# Swaps in a minibinder against a Microbulbifer YchJ-like protein

The target is a YchJ-like middle NTF2-like domain-containing protein from Microbulbifer, or possibly one domain of it: MSQLCHCCSGKPFAHCCGLYLSGQAYPNTAEALMRSRFSAYVTGNLPYLRKSWHPDTCPDLSADDLNTDWCRLEVVKSKQGLKKSVVEFTAWFRNGDGSGESALHEISLFKLYKKRWVYVEPLSDWP

The starting binder has 71 residues: SALAVLMRLVRGRGLPDSIVRMLARQAGLDPDEVVSKRERMSDDEAERFARYIEEHVGPDGSYAALIAAHQ

A model of the two together, with the target as the first chain:
């Protein structure tokens, strides 16, 4: 019985984000990229997060930035463009004090950079 | 008020440090500095941080759900 993907797609990890995190393939859509980045946060994969981040907006990440217990993802909607794409999602993390779970909601901008989709920044509203 | 809840959340221990770091970056603040003085953050600093979250996430964003969960 194969492990389900961390991104909550319902697919086996090996046939979902595992393909991207292992380097066997690279996501062809912003939604697939966003799901793979969520799985990278869950698994602490800093190199993948840096590779998939636009170099102009990529922060100086460290292990301290990945110490969040992300546990659930829901993609609300997405708009896949030719050079710019937007993905809206809710992500849940377990609280550090054991008080349950909390949710964060983001509308994220993605762009084609050197023929690959990369994360750029959060947006305040749908464009 | 939502502002008061946000100020408590960023100062307290209810949110993981990694979440506070993420919020600090979005607000244009130094995440290491914010986390290091979290409990000692002044009212003015906490209010500015909380106002940025409130203004830039929007009233129906994820932080509204977070606020409700911690009231």
């Amino acid at each position: 019985m194969s492990q389900l993907c961390h991104c909550c797609s319902g697919k086996p990890f090996a046939h979902c984000c595992g393909l991207y995190l292992s380097g066997q393939a690279y996501p062809n859509t912003a939604e697939a990229l966003m799901r793979s980045r969520f799985s990278a946060y869950v698994t602490g994969n800093l190199p993948y997060l840096r590779k998939s981040w636009h170099p102009d907006t990529c922060p100086d990440l460290s292990a301290d930035d990945l110490n969040t217990d992300w546990c659930r993802l829901e993609v609300v909607k997405s708009k896949q463009g030719l050079k710019k794409s937007v993905v809206e999602f809710t992500a849940w993390f377990r609280n550090g004090d054991g008080s349950g779970e909390s949710a964060l909601h983001e509308i994220s901008l993605f762009k084609l950079y050197k023929k690959r989709w990369v994360y750029v920044e959060p947006l305040s509203d749908w464009p | 008020s939502a502002l008061a809840v946000l100020m408590r959340l960023v100062r307290g221990r209810g949110l993981p440090d990694s979440i506070v770091r993420m919020l600090a970056r979005q607000a244009g603040l130094d995440p290491d500095e914010v986390v290091s003085k979290r409990e000692r953050m002044s009212d003015d600093e906490a209010e500015r941080f909380a106002r940025y979250i409130e203004e830039h996430v929007g009233p129906d964003g994820s932080y509204a759900a977070l606020i409700a969960a911690h009231q």

The binder rests mainly on its helix 2 and the preceding loop. They cover a hydrophobic patch on the target, formed by W70, F93 and L104, and a polar rim that includes D64, D65, N67 and T68. A later binder loop touches the target strand carrying L104 and H105. All structures and binding effects described here are computed predictions rather than measurements. Each round makes swaps in the incumbent, the best design so far.

1. Q26H changes a helix 2 glutamine lying against target P122, and H56R a helix 4 histidine whose backbone hydrogen-bonds to target S124. Predicted affinity is lower, and the starting design stays. The variant cannot be placed reliably on the target, so there are no contacts to explain the loss.

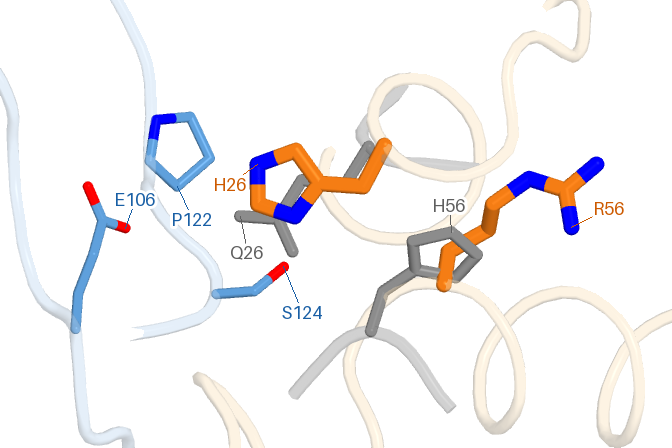
Q26H and H56R near target E106, P122 and S124, with old side chains gray, new ones orange and target residues blue. Here and below, any dashes link polar atoms that lie close in one sampled model; the text goes by what most predictions agree on, which may be fewer bonds.

2. H56R now comes with I19L, in helix 2, where isoleucine sits among target T68, W70, F93 and L104. The pair is disfavored by the calculation. Again the binding mode is uncertain. Leucine's different branching may fit the patch less well, but either swap could be responsible.

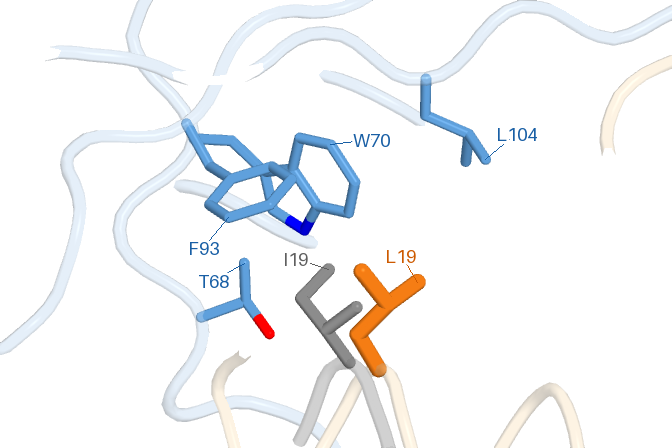
I19L with target T68, W70, F93 and L104.

3. H56R is paired with G58T, at a strand 1 glycine with no lasting target contact. This is predicted to boost binding greatly and becomes the incumbent. The binder shifts, forming backbone-to-backbone hydrogen bonds from R56 to target H105, T58 to target A103 and G14 to target G96. T58 also bonds to target H105. Threonine favors an extended backbone, so it plausibly helps the two strands pair, though its share cannot be separated from arginine's.

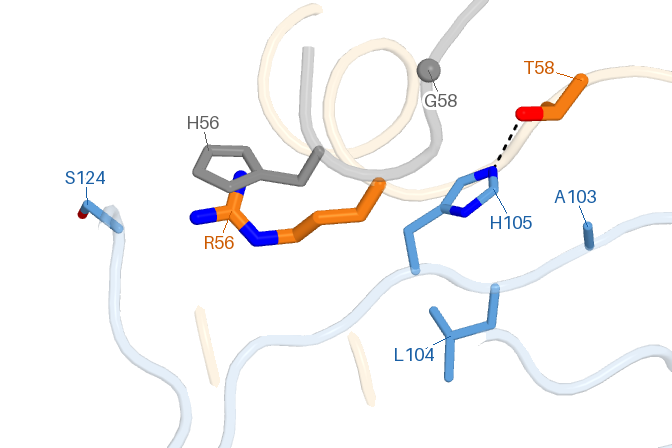
H56R and G58T with target A103, L104, H105 and S124, the old binder overlaid on the new pose.

4. I19T and M22G alter helix 2, where isoleucine meets target T68, W70 and F93 and methionine covers target L104. Predicted affinity is far lower, and no dependable complex emerges. A smaller, polar threonine and a glycine probably leave the hydrophobic patch poorly covered, and glycine may also loosen the helix.

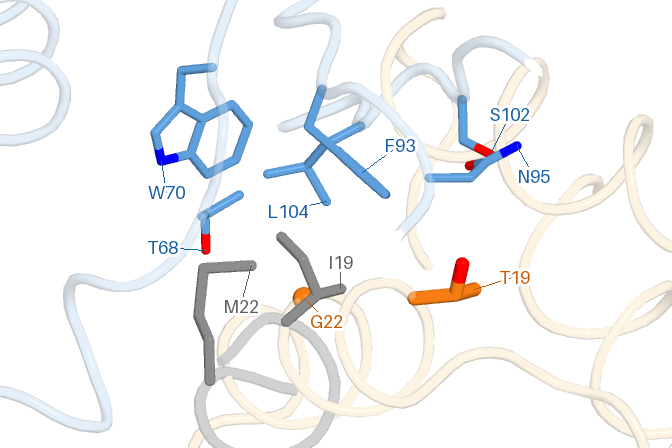
I19T and M22G overlaid on the earlier pose, with target W70, F93 and L104.

5. S18Y and R21H face the polar rim. Binder S18 nestles against target D65 and N67 and hydrogen-bonds to N67 and T68, while binder R21 lies against target D64. The swaps are expected to reduce affinity sharply. The variant finds no convincing placement, perhaps because tyrosine cannot fit where serine approaches the target backbone so closely.

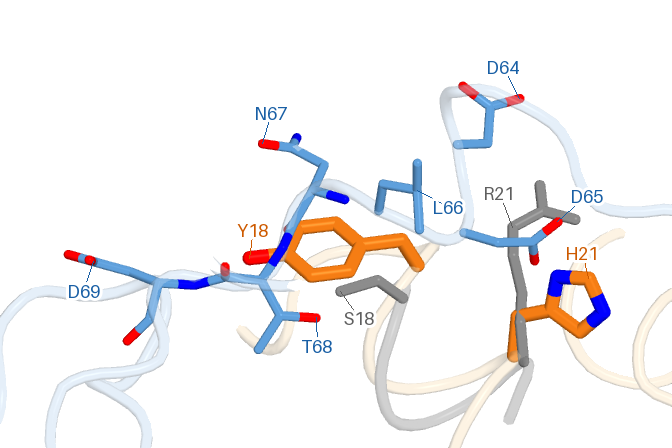
S18Y and R21H overlaid on the earlier pose, with target D64, D65, N67 and T68.

6. R56N and T58G replace the residues paired with target H105 and A103. The calculation strongly disfavors them. The binder shifts, neither new residue holds a contact, and G14 loses its bond to target G96, although binder L66 now reaches target S102. This supports the idea that strand pairing underlies the gain in round 3.

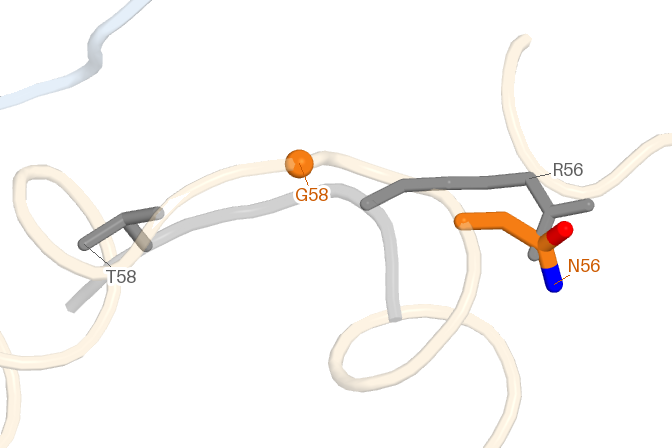
R56N and T58G, with the old binder overlaid on the new pose.

7. R13Q changes a loop arginine that grazes target N95, S99 and S102, and D60V a strand 1 aspartate that brushes target E101 and S102. Together they are expected to enhance affinity, and both are carried forward. Q13 and V60 make backbone-to-backbone bonds with target D97 and E101 respectively, and V60 rests on target S102. Binder S62 gains a bond to the target's S99 backbone, while binder S18 loses one to the T68 backbone. Valine may extend the strand pairing and relieve repulsion from target E101, but neither swap is tested alone.

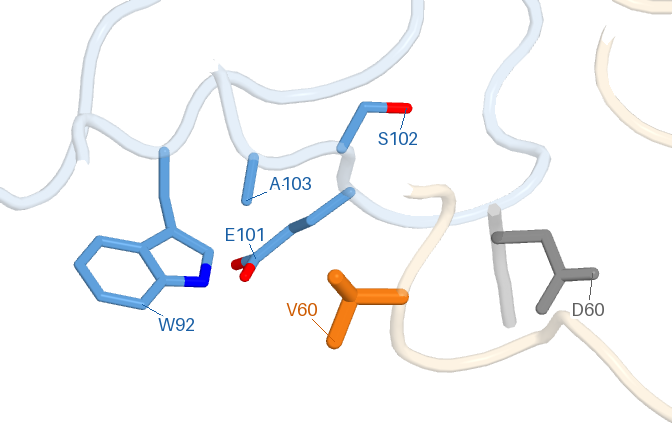
D60V with target W92, E101, S102 and A103, the old binder overlaid on the new pose.

8. I19L revisits the isoleucine on target T68, W70 and F93, alongside K37T at a helix 3 position with no persistent contact. Predicted affinity is lower. L19 keeps both aromatic partners and bonds through its backbone to target T68, but binder Q13, R21 and S62 lose their contacts. The altered side-chain shape may seat the helix a little differently, at a cost elsewhere.

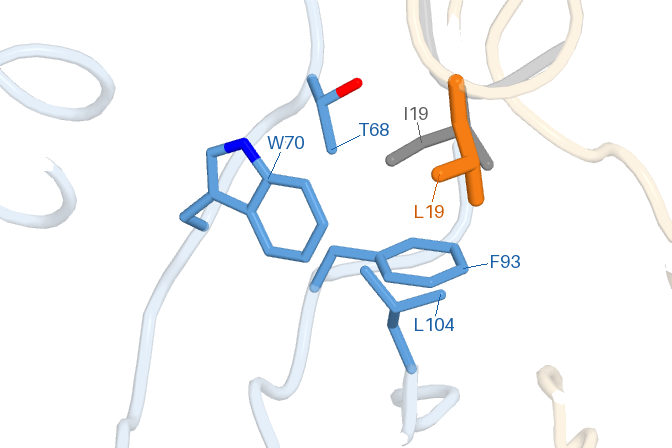
I19L among target T68, W70, F93 and L104.

9. G14Q replaces the loop glycine bonded to target G96, and V57S a strand 1 valine lightly touching target S102, A103 and L104. The pair is predicted to diminish binding severely, leaving no trustworthy pose. The loop may need glycine's backbone freedom, and serine may support the strand less well than valine.

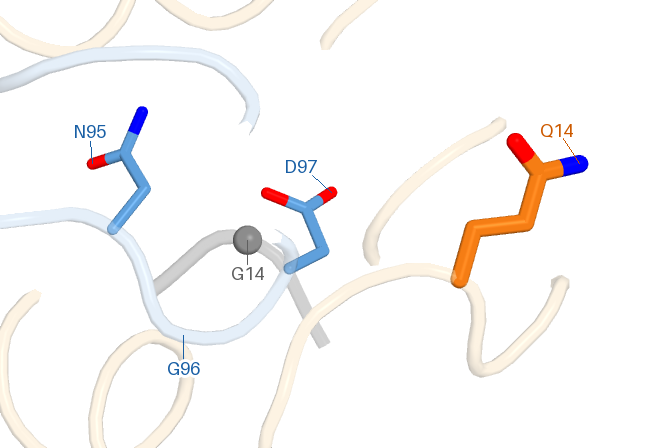
G14Q overlaid on the earlier pose, with target N95, G96 and D97.

10. Q13R and V60P change the residues whose backbones pair with target D97 and E101. Predicted affinity is essentially unchanged, so the incumbent stays. R13 keeps the bond to target D97, which evidently does not require glutamine. P60, lacking an amide hydrogen, loses its backbone bond but lies along target S99 through S102, and that broader packing may compensate.

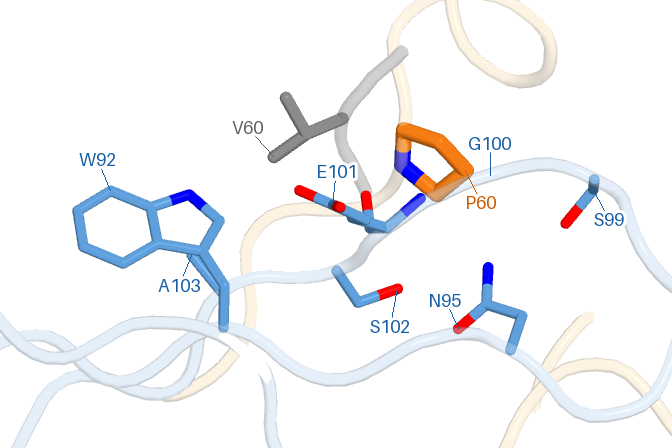
V60P with target S99, G100, E101 and S102.

11. L9Y changes a helix 1 leucine skimming target N95, S99 and S102, and Q13Y the glutamine bonded to target D97. The swaps are expected to reduce affinity. Neither tyrosine settles on the target, although binder S18 regains its bond to the target's T68 backbone. Two bulky rings may be hard to accommodate beside this target loop.

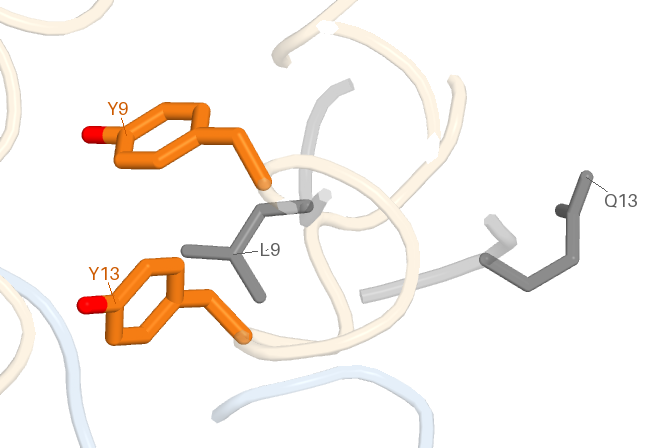
Q13Y and L9Y, with the old binder overlaid on the new pose.

12. Q26G removes the side chain resting on target P122, while S62T adds a methyl group to the loop serine bonded to target S99. Predicted affinity is much lower. T62 preserves that bond, whereas G26 has no stable contact. Lost packing and a more flexible helix 2 seem the likelier cause, though the swaps are not separated.

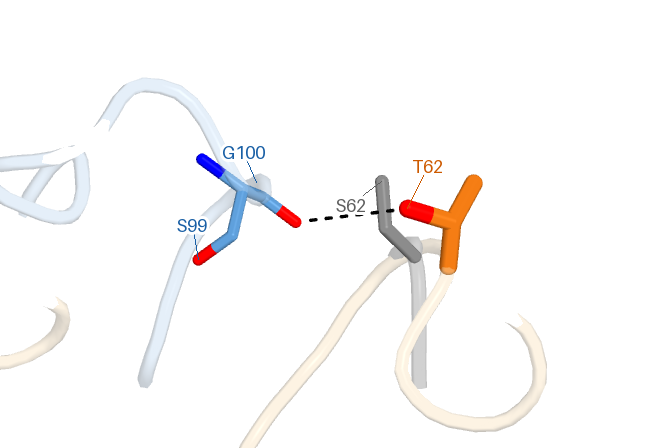
S62T with target S99 and G100.

13. S18W replaces the serine bonded to target N67 and T68, and R25Y a helix 2 arginine that lies on target P59 and forms a salt bridge with D65. The calculation heavily disfavors this variant. W18 reaches target Y41, W53, L61 and D65 but lacks serine's hydrogen bonds. Y25 disengages, as do binder R21 and S62. The new aromatic packing apparently cannot repay the lost polar interactions.

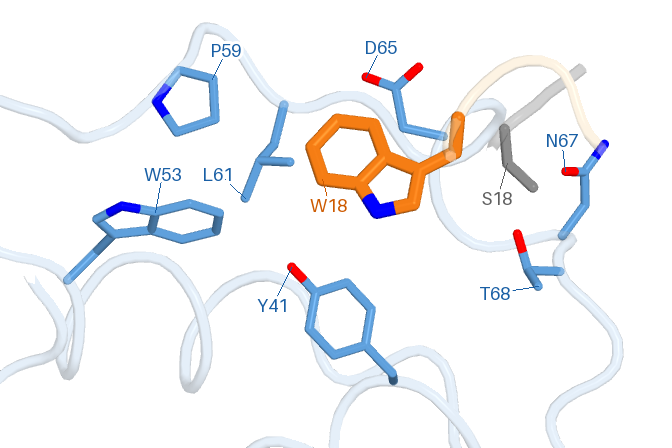
S18W with target Y41, W53, L61 and D65.

14. Q13R returns at the position bonded to target D97, now with R21F at the arginine beside target D64. The calculation finds little difference, and neither swap is kept. The R13 backbone bonds to target N95, and F21 lies across target D64 and D65. Despite its acidic neighbors, binder position 21 may rely more on packing than on charge.

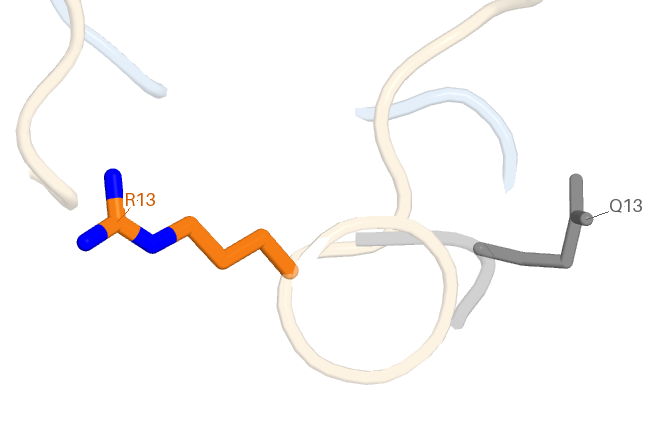
Q13R, with the old binder overlaid on the new pose.

15. L15E changes a loop leucine lying on target F93, and E55P a helix 4 glutamate in glancing contact with target H105. They are expected to reduce affinity substantially, and no reliable pose results. Both are plausible causes: a carboxylate suits a hydrophobic patch poorly, and proline can distort the helix just before the paired segment.

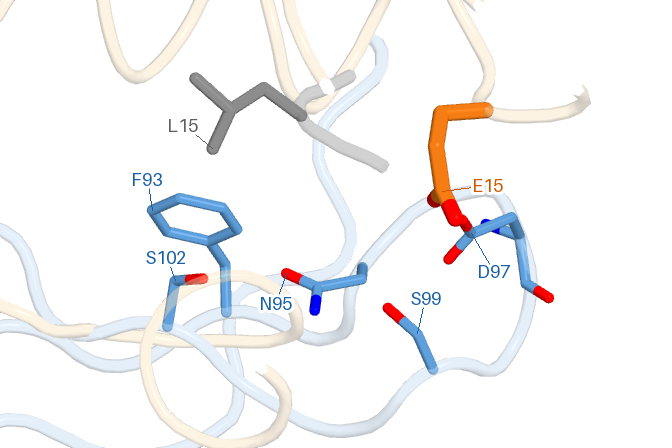
L15E overlaid on the earlier pose, with target F93, N95 and D97.

16. L9Y, at the leucine skimming target N95, S99 and S102, is combined with S62N, at the serine bonded to the target's S99 backbone. The pair is predicted to diminish binding. This time Y9 hydrogen-bonds to target N95 and S102, but N62 only brushes target S99. A short hydroxyl side chain may suit that spot better than an amide.

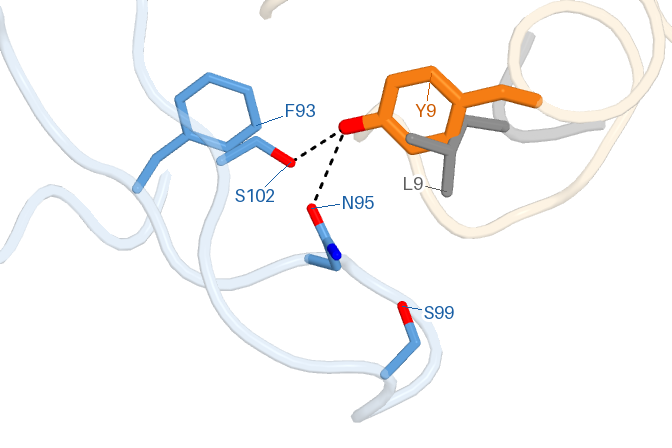
L9Y with target F93, N95, S99 and S102.

17. L9T changes the same lightly engaged leucine, and R21H the arginine against target D64. Predicted affinity is lower. H21 gains a hydrogen bond to target D65, but T9 holds no contact, binder Q13 and S62 lose their bonds, and binder S18 stops packing against target N67. Leucine may help position the neighboring binder loops.

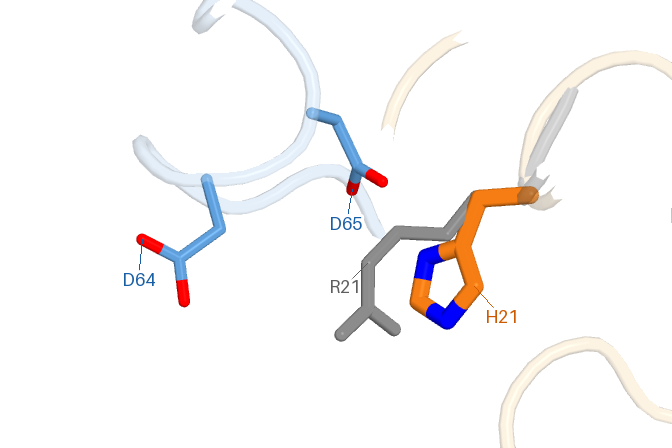
R21H with target D64 and D65.

18. V57I and V60Y enlarge two strand 1 valines, the first grazing target S102 through L104, the second paired with target E101 and resting on S102. The combination is disfavored by the calculation. I57 reaches target F93 and L104, and Y60 lies on target G100 and E101, but hydrogen bonds from binder positions 13, 60 and 62 disappear. The added bulk may disturb the fit along the target's strand and loop.

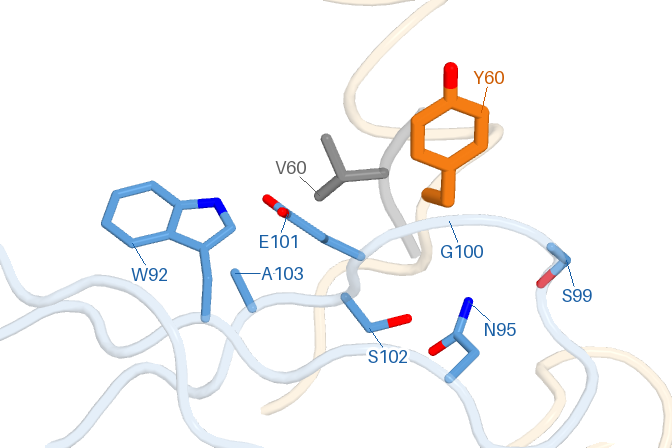
V60Y with target W92, G100, E101 and S102.

19. I19F changes the isoleucine on target T68, W70 and F93, and T58Y the threonine paired with target A103. Predicted affinity is far lower. F19 contacts target W70, F93 and L104, with a backbone bond to T68, and Y58 stays paired. However, binder Q13 and V60 lose their backbone bonds, suggesting that the rings fit locally at the expense of the wider interface.

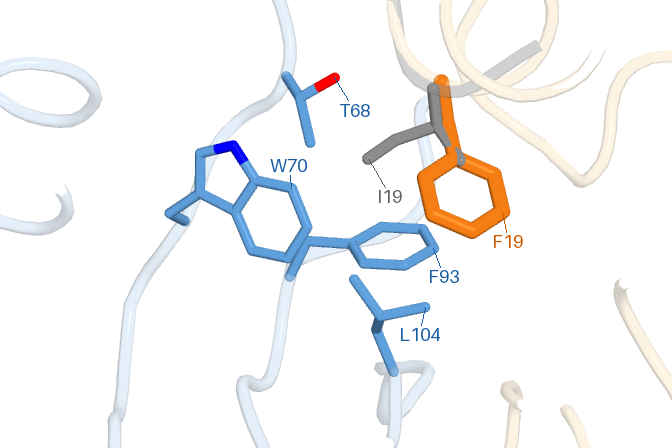
I19F with target T68, W70, F93 and L104.

The best design overall is the incumbent from round 7, carrying R13Q, H56R, G58T and D60V. Its modelled interface is confident, and its predicted affinity is far higher than that of the starting binder.

Its sequence is: SALAVLMRLVRGQGLPDSIVRMLARQAGLDPDEVVSKRERMSDDEAERFARYIEERVTPVGSYAALIAAHQ

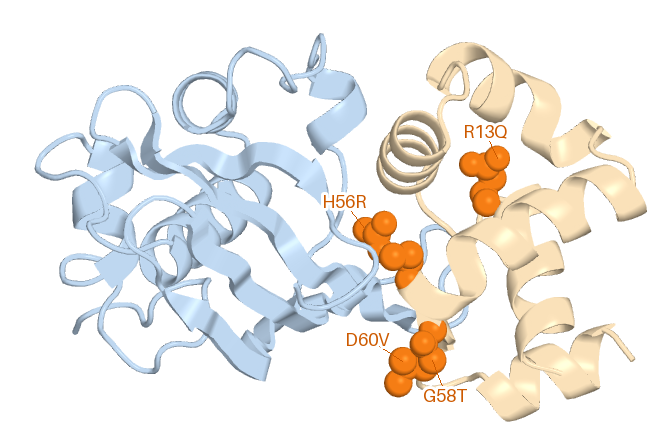
The final complex, with the target pale blue, the binder pale orange and side chains that differ from the start as orange spheres.

The predictions favor a binder that covers the hydrophobic patch while pairing its backbone with the target strand from E101 to H105. Binder R56, T58 and V60 provide that pairing, and in the final model R56 also lies on target L104 and forms a salt bridge with E106. Compact, beta-branched residues suit binder positions 57, 58 and 60, although proline appears tolerated at 60. The adjoining target loop is held by the backbones of binder G14 and position 13, where glutamine or arginine serves, and by binder S62.

Over the patch, the calculation prefers binder L15, P16, I19 and M22. Around it, the preferred binder residues are a small hydrogen-bonding serine at 18, arginine at 25 for target D65, and glutamine at 26 against target P122, while position 21 appears to accept arginine or phenylalanine.

Because the swaps come in pairs, these individual preferences remain inferences. The predictions argue against glycine in helix 2 or at binder position 58, polar replacements over the patch, and large aromatic rings at binder positions 9, 13, 18, 19, 58 and 60. Extra local packing repeatedly fails to raise predicted affinity when hydrogen bonds elsewhere in the interface are lost.